# Substitutions in a nanobody directed at a phenazine biosynthesis-like domain-containing protein

A lysine on a helix, flanked by aliphatic side chains and one turn from a glutamate, was the most distinctive residue of the site examined here. The site also took in the N-terminal segment of the target chain. The target was a phenazine biosynthesis-like domain-containing protein from Bilateria, possibly a single domain of it, and the binder was a 119-residue nanobody (VHH).

Target sequence: MNEISIYTVDAFTSSPFTGNPAAVCLLEDDISDNLKQKIAAEMNISETAFVTKAKGSDFTSDSNFSLRWFTPSTEVPLCGHATLAAATVLYRVAGNTNQLISFSTKSGILTAEKDGGMIVLDLPSNPPEEVSVEEYRDLIHLVAGDLPVKQCYLSKHTKKLLVRVEV

Starting nanobody: QVQLVESGGGLVQAGGSLRLSCTASGRTSSINIVAWFRQAPGKEREFLATVGWRDGDAYYMDSVKGRFTISRDKGKNTVYLQMDSLKPEDTAVYYCTALVIGRTIKEYWGQGTQVTVSS

This is the structural model for those sequences.
Amino acid sequence: MNEISIYTVDAFTSSPFTGNPAAVCLLEDDISDNLKQKIAAEMNISETAFVTKAKGSDFTSDSNFSLRWFTPSTEVPLCGHATLAAATVLYRVAGNTNQLISFSTKSGILTAEKDGGMIVLDLPSNPPEEVSVEEYRDLIHLVAGDLPVKQCYLSKHTKKLLVRVEV
Amino acid sequence: QVQLVESGGGLVQAGGSLRLSCTASGRTSSINIVAWFRQAPGKEREFLATVGWRDGDAYYMDSVKGRFTISRDKGKNTVYLQMDSLKPEDTAVYYCTALVIGRTIKEYWGQGTQVTVSS
Repeated sequence: MNEISIYTVDAFTSSPFTGNPAAVCLLEDDISDNLKQKIAAEMNISETAFVTKAKGSDFTSDSNFSLRWFTPSTEVPLCGHATLAAATVLYRVAGNTNQLISFSTKSGILTAEKDGGMIVLDLPSNPPEEVSVEEYRDLIHLVAGDLPVKQCYLSKHTKKLLVRVEV
Repeated sequence: QVQLVESGGGLVQAGGSLRLSCTASGRTSSINIVAWFRQAPGKEREFLATVGWRDGDAYYMDSVKGRFTISRDKGKNTVYLQMDSLKPEDTAVYYCTALVIGRTIKEYWGQGTQVTVSS
């Protein structure tokens, strides 16, 4: 019998009765995309995140992981709230000792960093050069969604959105 | 807490068909997902197909899609793999798995059944 750790994390703090939790699976070894999708369907919540460690590493001491996100019906290329959930599980449950964690994802490298009682996420952004102020607000919502954002800064030079959230 | 026993393997000629069965016992009401894997000699274990225990929705790897069909009969606590148009490269030990989702995901495995496809 093998066992896969799974955690449900409530990442929406402003409206607990209306929040959608994220599930986080910690994978010792990778599993097929079809099985990830089926697990996400069985969880039947907003997203299920799959965090896969490197072979021969562990969730406590390694700083590099693969991260994928699935809704009950499909994989998504980026999910900020499920990334926060994944980082929270690594820091708070797995007891990861690293100041910085890197996630390899279908949207590139994402980072999570401890900052006192907060987690700072470095999420990719890809705004058009001619994006209006209104589209700028829409991009922040698309990328960060309903995260409990305390601070948000867009670096147009690196095309990254820095989001500081309280956990 | 969940035991799985595969049956229905054997020797078959290329182009033939086999139906594998996997009977679950123990705490079968807790099963969420069932899947079939196979392992050929000297190769890593390969995922083939999965089906939801309650909804019956199935997913397949491209290598078997259109040739293999996974199904389940909740009343008999049994999962099936219908294998059609068999090829010599389908020769392997076939394993049934069951996933139980609770505080963790527990993965139960059968002992396997041999399928040999002769050319």

All structures and effects on binding were computed by structure prediction, and none was measured. Residues were numbered sequentially along each chain, without an antibody numbering scheme.

In the starting model, CDR3 residues Ile105 and Glu107 formed main-chain hydrogen bonds with target Ile4 and Asn2, respectively. All three CDRs met the helix, where the lysine, target Lys38, was contacted by binder Ile33, Asp55, Asp57 and Tyr59. Each design was made from, and compared with, the best design up to that point, termed the parent.

## I33M+D57E

I33M+D57E reduced predicted binding. In the parent, Ile33 of CDR1 lay against target Lys38, Ile39 and Glu42, and Asp57 of CDR2 made a backbone hydrogen bond with Lys38. The variant could not be placed reliably on the target. Either longer side chain may have disturbed the fit around the lysine, but their effects were not separated. The pair was discarded.

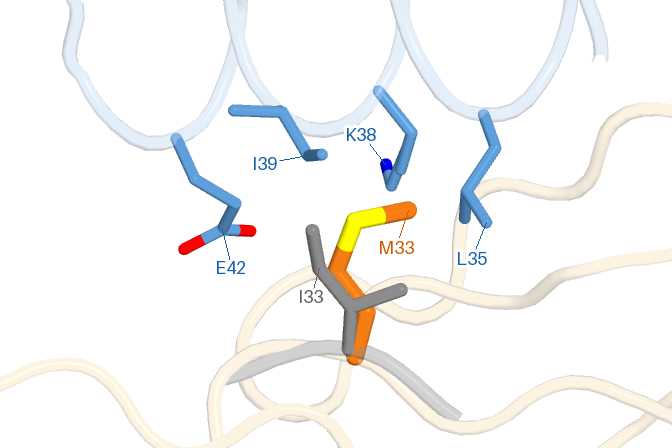
I33M laid onto the parent's pose, with the old side chain in gray, the new one in orange, and target Leu35, Lys38, Ile39 and Glu42 in blue. The close-ups each come from a single predicted structure, whose polar contacts are dashed; a bond that most other predictions lack is treated as absent in the text.

## K106T

With K106T in CDR3, predicted binding was essentially unchanged. Lys106 had touched target Met1, and threonine touched both Met1 and Glu3. However, binder Thr104 lost its hydrogen bond and packing with Glu3, and binder Ile33 lost contact with target Glu42. Gain and losses may have cancelled, and the parent was retained.

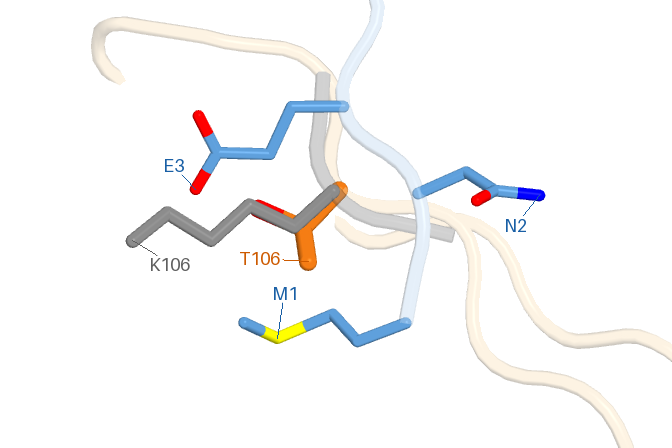
K106T beside target Met1, Asn2 and Glu3.

## G102M

G102M, also in CDR3, reduced predicted binding. Gly102 had only grazed target Ile6, and the variant had no well-defined binding mode, so the contacts offered little explanation. Glycine permits backbone conformations that other residues disfavor, and the loop may have needed one. Gly102 was kept.

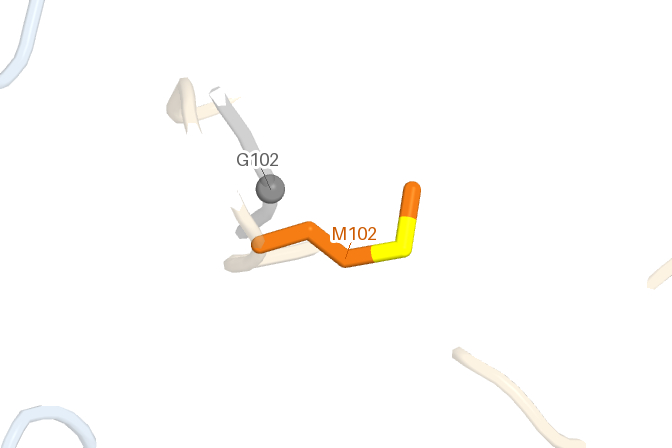
G102M, with no target residue near enough to be drawn.

## L99V

Predicted binding was reduced by L99V. Leu99 of CDR3 had rested on target Ile39, whereas the position of the valine variant was uncertain. Valine is shorter and branches next to the backbone, so it may have failed to reach the nonpolar face of the helix. The substitution was dropped.

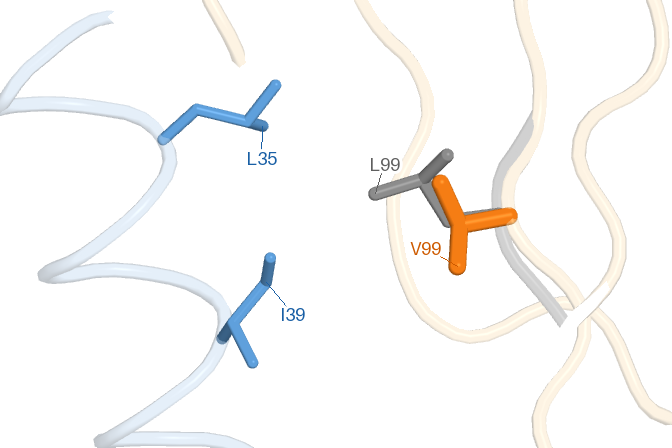
L99V laid onto the parent's pose, with target Leu35 and Ile39.

## I33V+K106T

The pair I33V+K106T reduced predicted binding and was not kept. No reliable complex remained in which to follow the contacts of binder residue 33 with the helix or of residue 106 with target Met1. Because K106T alone had been neutral, I33V was the likelier cause. Removing even one carbon may have loosened the packing on target Lys38, Ile39 and Glu42.

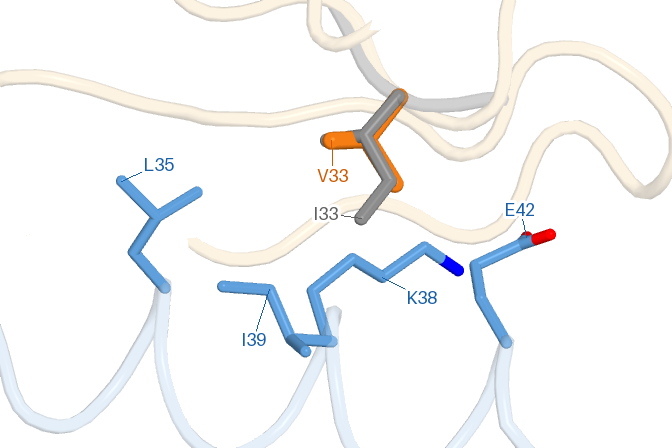
I33V laid onto the parent's pose, with target Leu35, Lys38, Ile39 and Glu42.

## V51D

V51D in CDR2 greatly improved predicted binding, and this design became the parent. The contacts did not account for the gain. Both valine and aspartate made only marginal contact with target Lys38, and the salt bridge from binder Asp55 to that lysine disappeared. The added negative charge may have complemented the lysine from a distance, or the substitution may have altered how CDR2 sat.

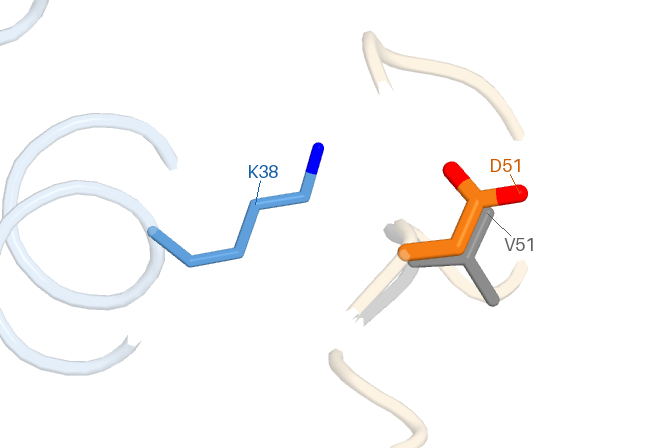
V51D near target Lys38.

## T50L

In the V51D background, T50L sharply reduced predicted binding. Thr50 of CDR2 was packed against target Asn34 and Lys38 in this parent, and the leucine variant yielded no dependable arrangement of the two chains. A larger, wholly nonpolar side chain was probably hard to accommodate so close to the helix. Threonine was retained.

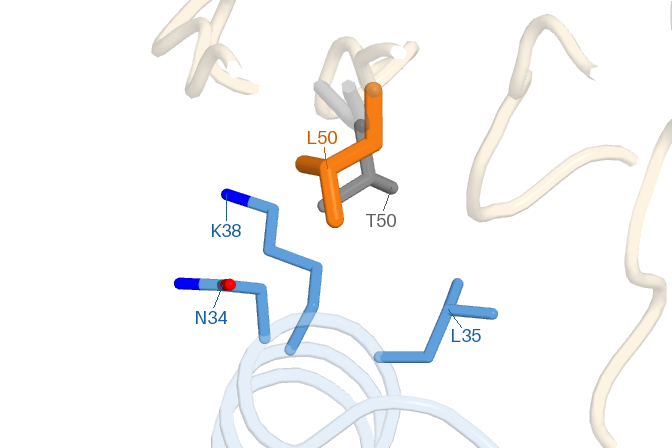
T50L with target Asn34, Leu35 and Lys38.

## I33Y+D57W

A large reduction in predicted binding followed I33Y+D57W, which was discarded. Binder Ile33 had packed on target Lys38, Ile39 and Glu42, and binder Asp57 had kept its backbone hydrogen bond with Lys38. With both replaced, the nanobody had no clear placement. Aromatic bulk may have crowded the helix, and a negative charge near the lysine was also removed, but neither substitution could be singled out.

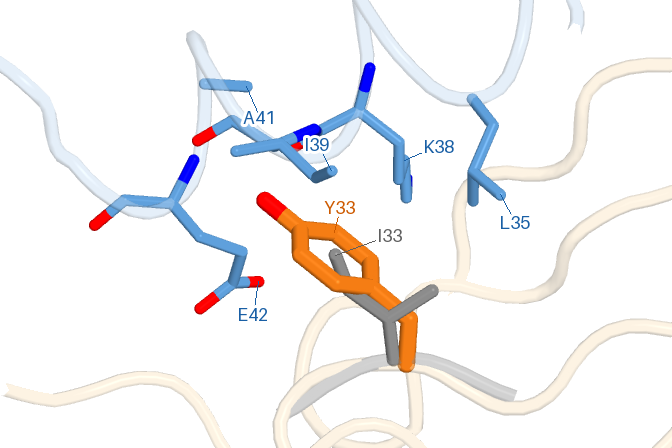
I33Y laid onto the parent's pose, with target Leu35, Lys38, Ile39, Ala41 and Glu42.

## L99F

L99F left predicted binding about the same, and the parent stayed as it was. Leucine had contacted target Ile39, whereas phenylalanine contacted Leu35, one helical turn away. One hydrophobic contact thus appeared to replace another of similar value. Taken with L99V, this suggested that the position tolerated a larger side chain more readily than a smaller one.

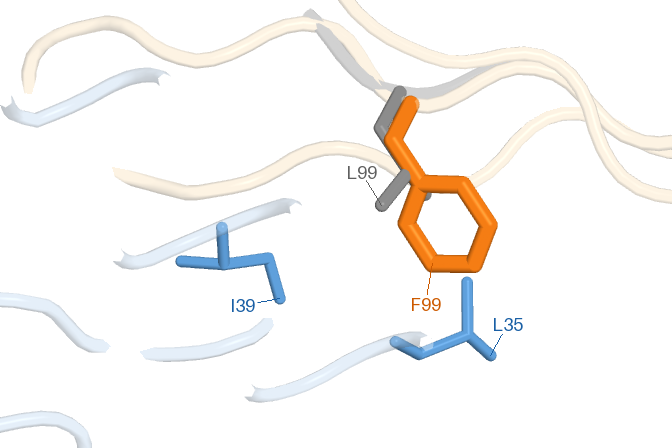
L99F with target Leu35 and Ile39.

## E107L

Predicted binding improved with E107L in CDR3. Leucine kept the main-chain hydrogen bond with target Asn2 and gave up the glutamate's additional hydrogen bond to it, while its packing spread from Asn2 to Glu3 and Ile4. Binder framework residue Trp109 gained a hydrogen bond to the backbone of target Met1, although binder Lys106 no longer packed on Met1 or Glu3, nor Tyr108 on Met1.

Nonpolar packing along the N-terminal segment plausibly outweighed these losses, and removing a carboxylate near target Glu3 may have helped. The parent now carried V51D+E107L.

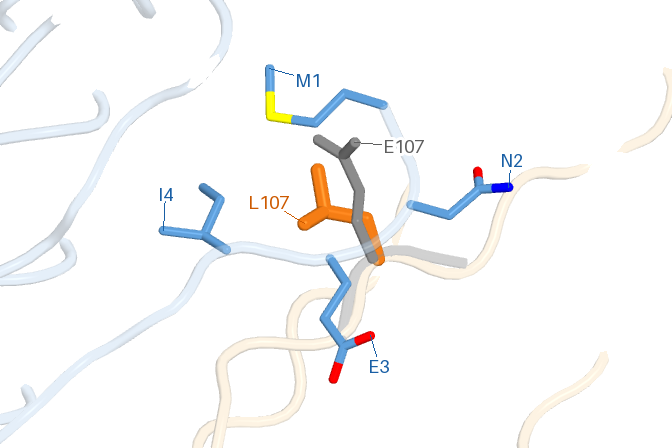
E107L alongside target Met1, Asn2, Glu3 and Ile4.

## I101Y

I101Y strongly reduced predicted binding and was not carried forward. Ile101 of CDR3 had lain against target Glu42, and no trustworthy complex was obtained with tyrosine. The long, rigid ring may not have fitted where a compact aliphatic group met this end of the helix.

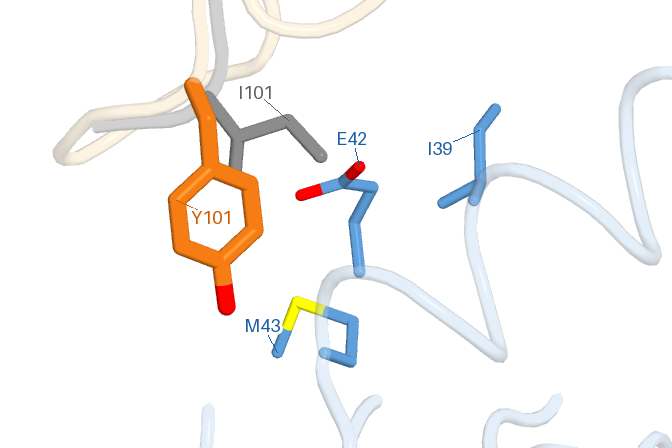
I101Y with target Ile39, Glu42 and Met43.

## I105F

With I105F, predicted binding was greatly reduced. Binder Ile105 had linked the two parts of the site, pairing its backbone with target Ile4 and packing among Ile4, Ile6 and the helix residue Ile39. The variant's orientation on the target was unresolved. This cluster of isoleucines probably had too little room for a phenyl ring, and Ile105 was kept.

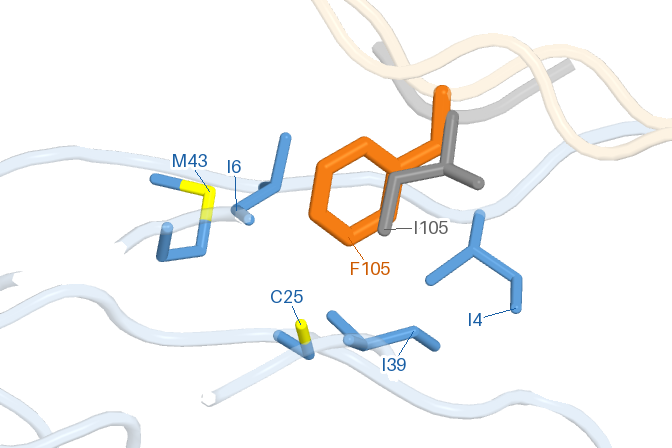
I105F laid onto the parent's pose, with target Ile4, Ile6, Cys25, Ile39 and Met43.

## D55F+L99F

D55F+L99F made no appreciable difference to predicted binding. In CDR2, Phe55 packed against target Glu42, which Asp55 had scarcely reached, and binder Phe99 again exchanged target Ile39 for Leu35. Elsewhere, binder Phe47 lost contact with target Asn34, as did binder Tyr59 with target Lys38. Packing seemed to have been redistributed without net benefit, so the parent was unchanged.

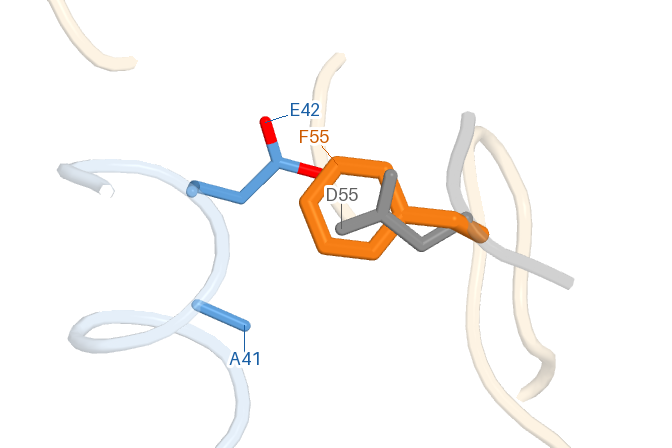
D55F beside target Ala41 and Glu42.

## I33M

Introduced alone, I33M greatly reduced predicted binding. The packing of binder Ile33 on the helix gave way to an uncertain complex, which showed that methionine was unfavorable in this parent without D57E. Designs with valine, tyrosine or methionine here had all fared worse, suggesting that both the size and the branching of isoleucine suited this surface. Ile33 was retained.

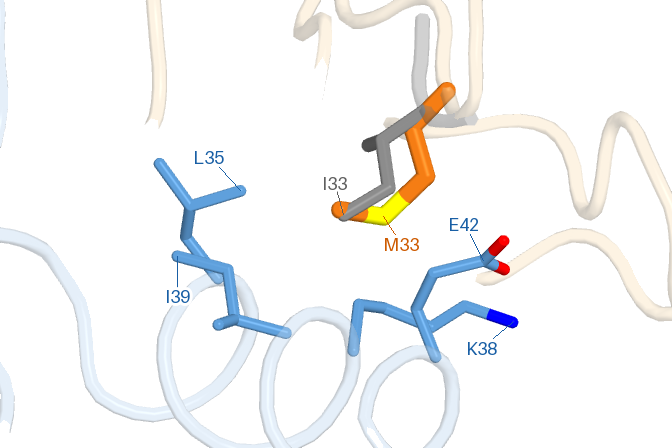
I33M with target Leu35, Lys38, Ile39 and Glu42.

## L99Y

Predicted binding was effectively unchanged by L99Y, which was not adopted. Like phenylalanine, tyrosine contacted target Leu35 in place of Ile39. The ring presumably supplied comparable nonpolar contact, and its hydroxyl brought no evident benefit or penalty.

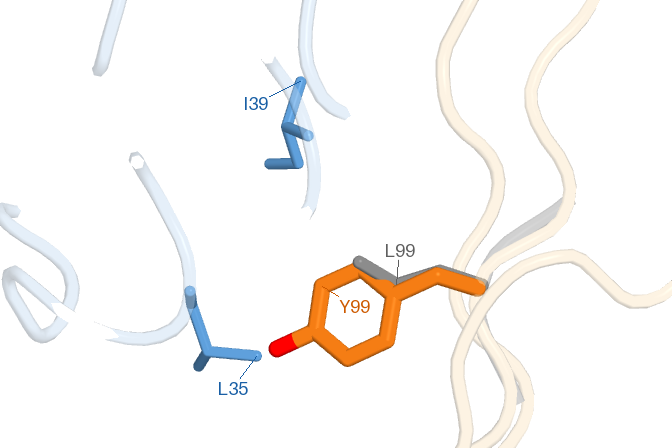
L99Y with target Leu35 and Ile39.

## L107S

L107S caused a large reduction in predicted binding. Serine preserved the main-chain pairing with target Asn2, hydrogen-bonded to the backbone of Met1 and Asn2, and packed on both, but it lost the leucine's contacts with Glu3 and Ile4. Binder Thr50 and Lys106 gained contacts with target Leu35 and Glu3, respectively. These additions apparently could not replace nonpolar packing that reached Ile4, a contact that glutamate had also lacked. Leu107 was kept.

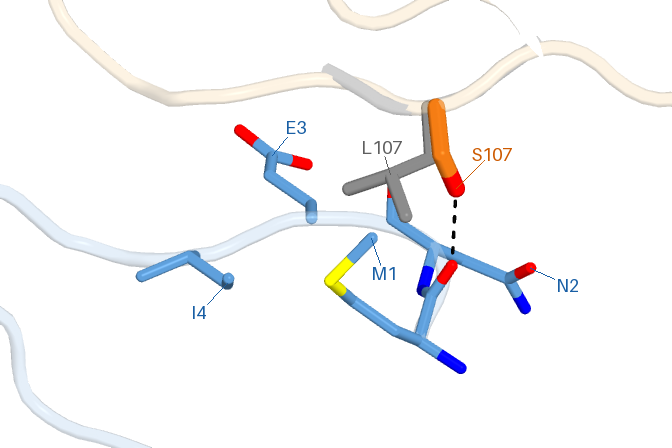
L107S alongside target Met1, Asn2, Glu3 and Ile4.

## G52N+L99F

G52N+L99F improved predicted binding, and both substitutions were carried forward. Gly52 of CDR2 had hardly contacted target Lys38, whereas Asn52 hydrogen-bonded to it, and binder Asp57 gained a salt bridge to the same lysine. Binder Phe99 lay on target Leu35 instead of Ile39, and binder Thr50 also gained contact with Leu35.

Since L99F had been neutral in an earlier parent, the added polar contacts around Lys38 were the more plausible source of the gain. G52N was not tested alone, however, so a joint effect remained possible.

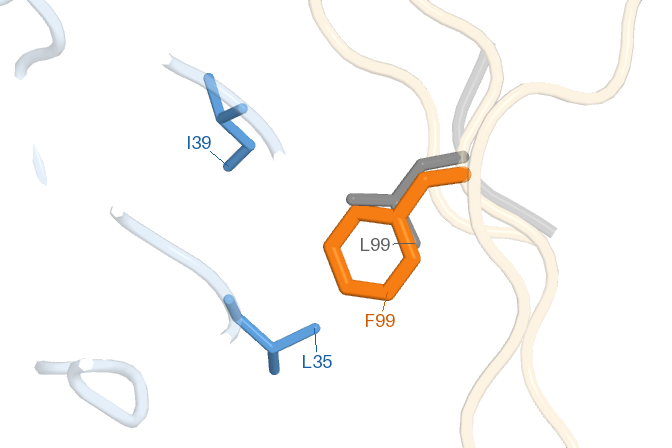
L99F, from G52N+L99F, with target Leu35 and Ile39.

## V51D+G52N+L99F+E107L

The best design overall carried V51D+G52N+L99F+E107L. Its predicted binding was greatly improved over that of the starting nanobody, and its interface was modelled with confidence.

Final nanobody: QVQLVESGGGLVQAGGSLRLSCTASGRTSSINIVAWFRQAPGKEREFLATDNWRDGDAYYMDSVKGRFTISRDKGKNTVYLQMDSLKPEDTAVYYCTAFVIGRTIKLYWGQGTQVTVSS

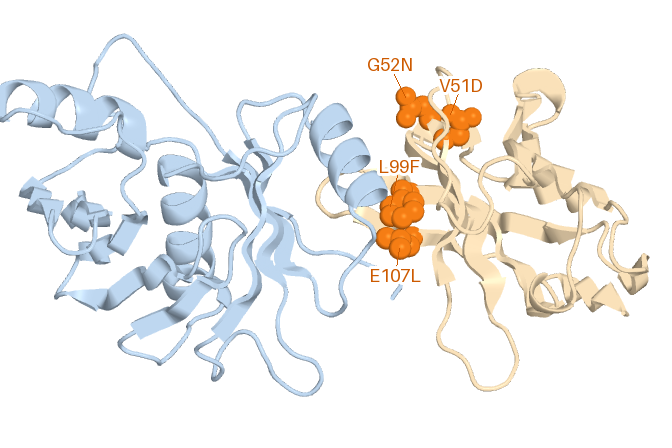
The whole final complex, with the target in pale blue, the binder in pale orange and the side chains that differ from the start as orange spheres.

Around target Lys38, the predictions favored a polar, acidic CDR2, with Asn52 providing a hydrogen bond and Asp57 a salt bridge. Asp51 gave the largest improvement, although no direct contact explained it. Along the target's N-terminal segment, they favored main-chain pairing backed by aliphatic side chains, with binder Ile105 among target Ile4, Ile6 and Ile39, and binder Leu107 reaching Ile4. Binder Thr104 and Lys106 added polar contacts with target Glu3.

On the helix, the predictions favored keeping binder Ile33, Thr50 and Ile101, while position 99 accepted leucine, phenylalanine or tyrosine. The binder changes they argued against were replacing Ile33, placing aromatic rings at 101 or 105, enlarging Thr50 or Gly102, shrinking residue 99 to valine, and trading the nonpolar packing of Leu107 for extra hydrogen bonds.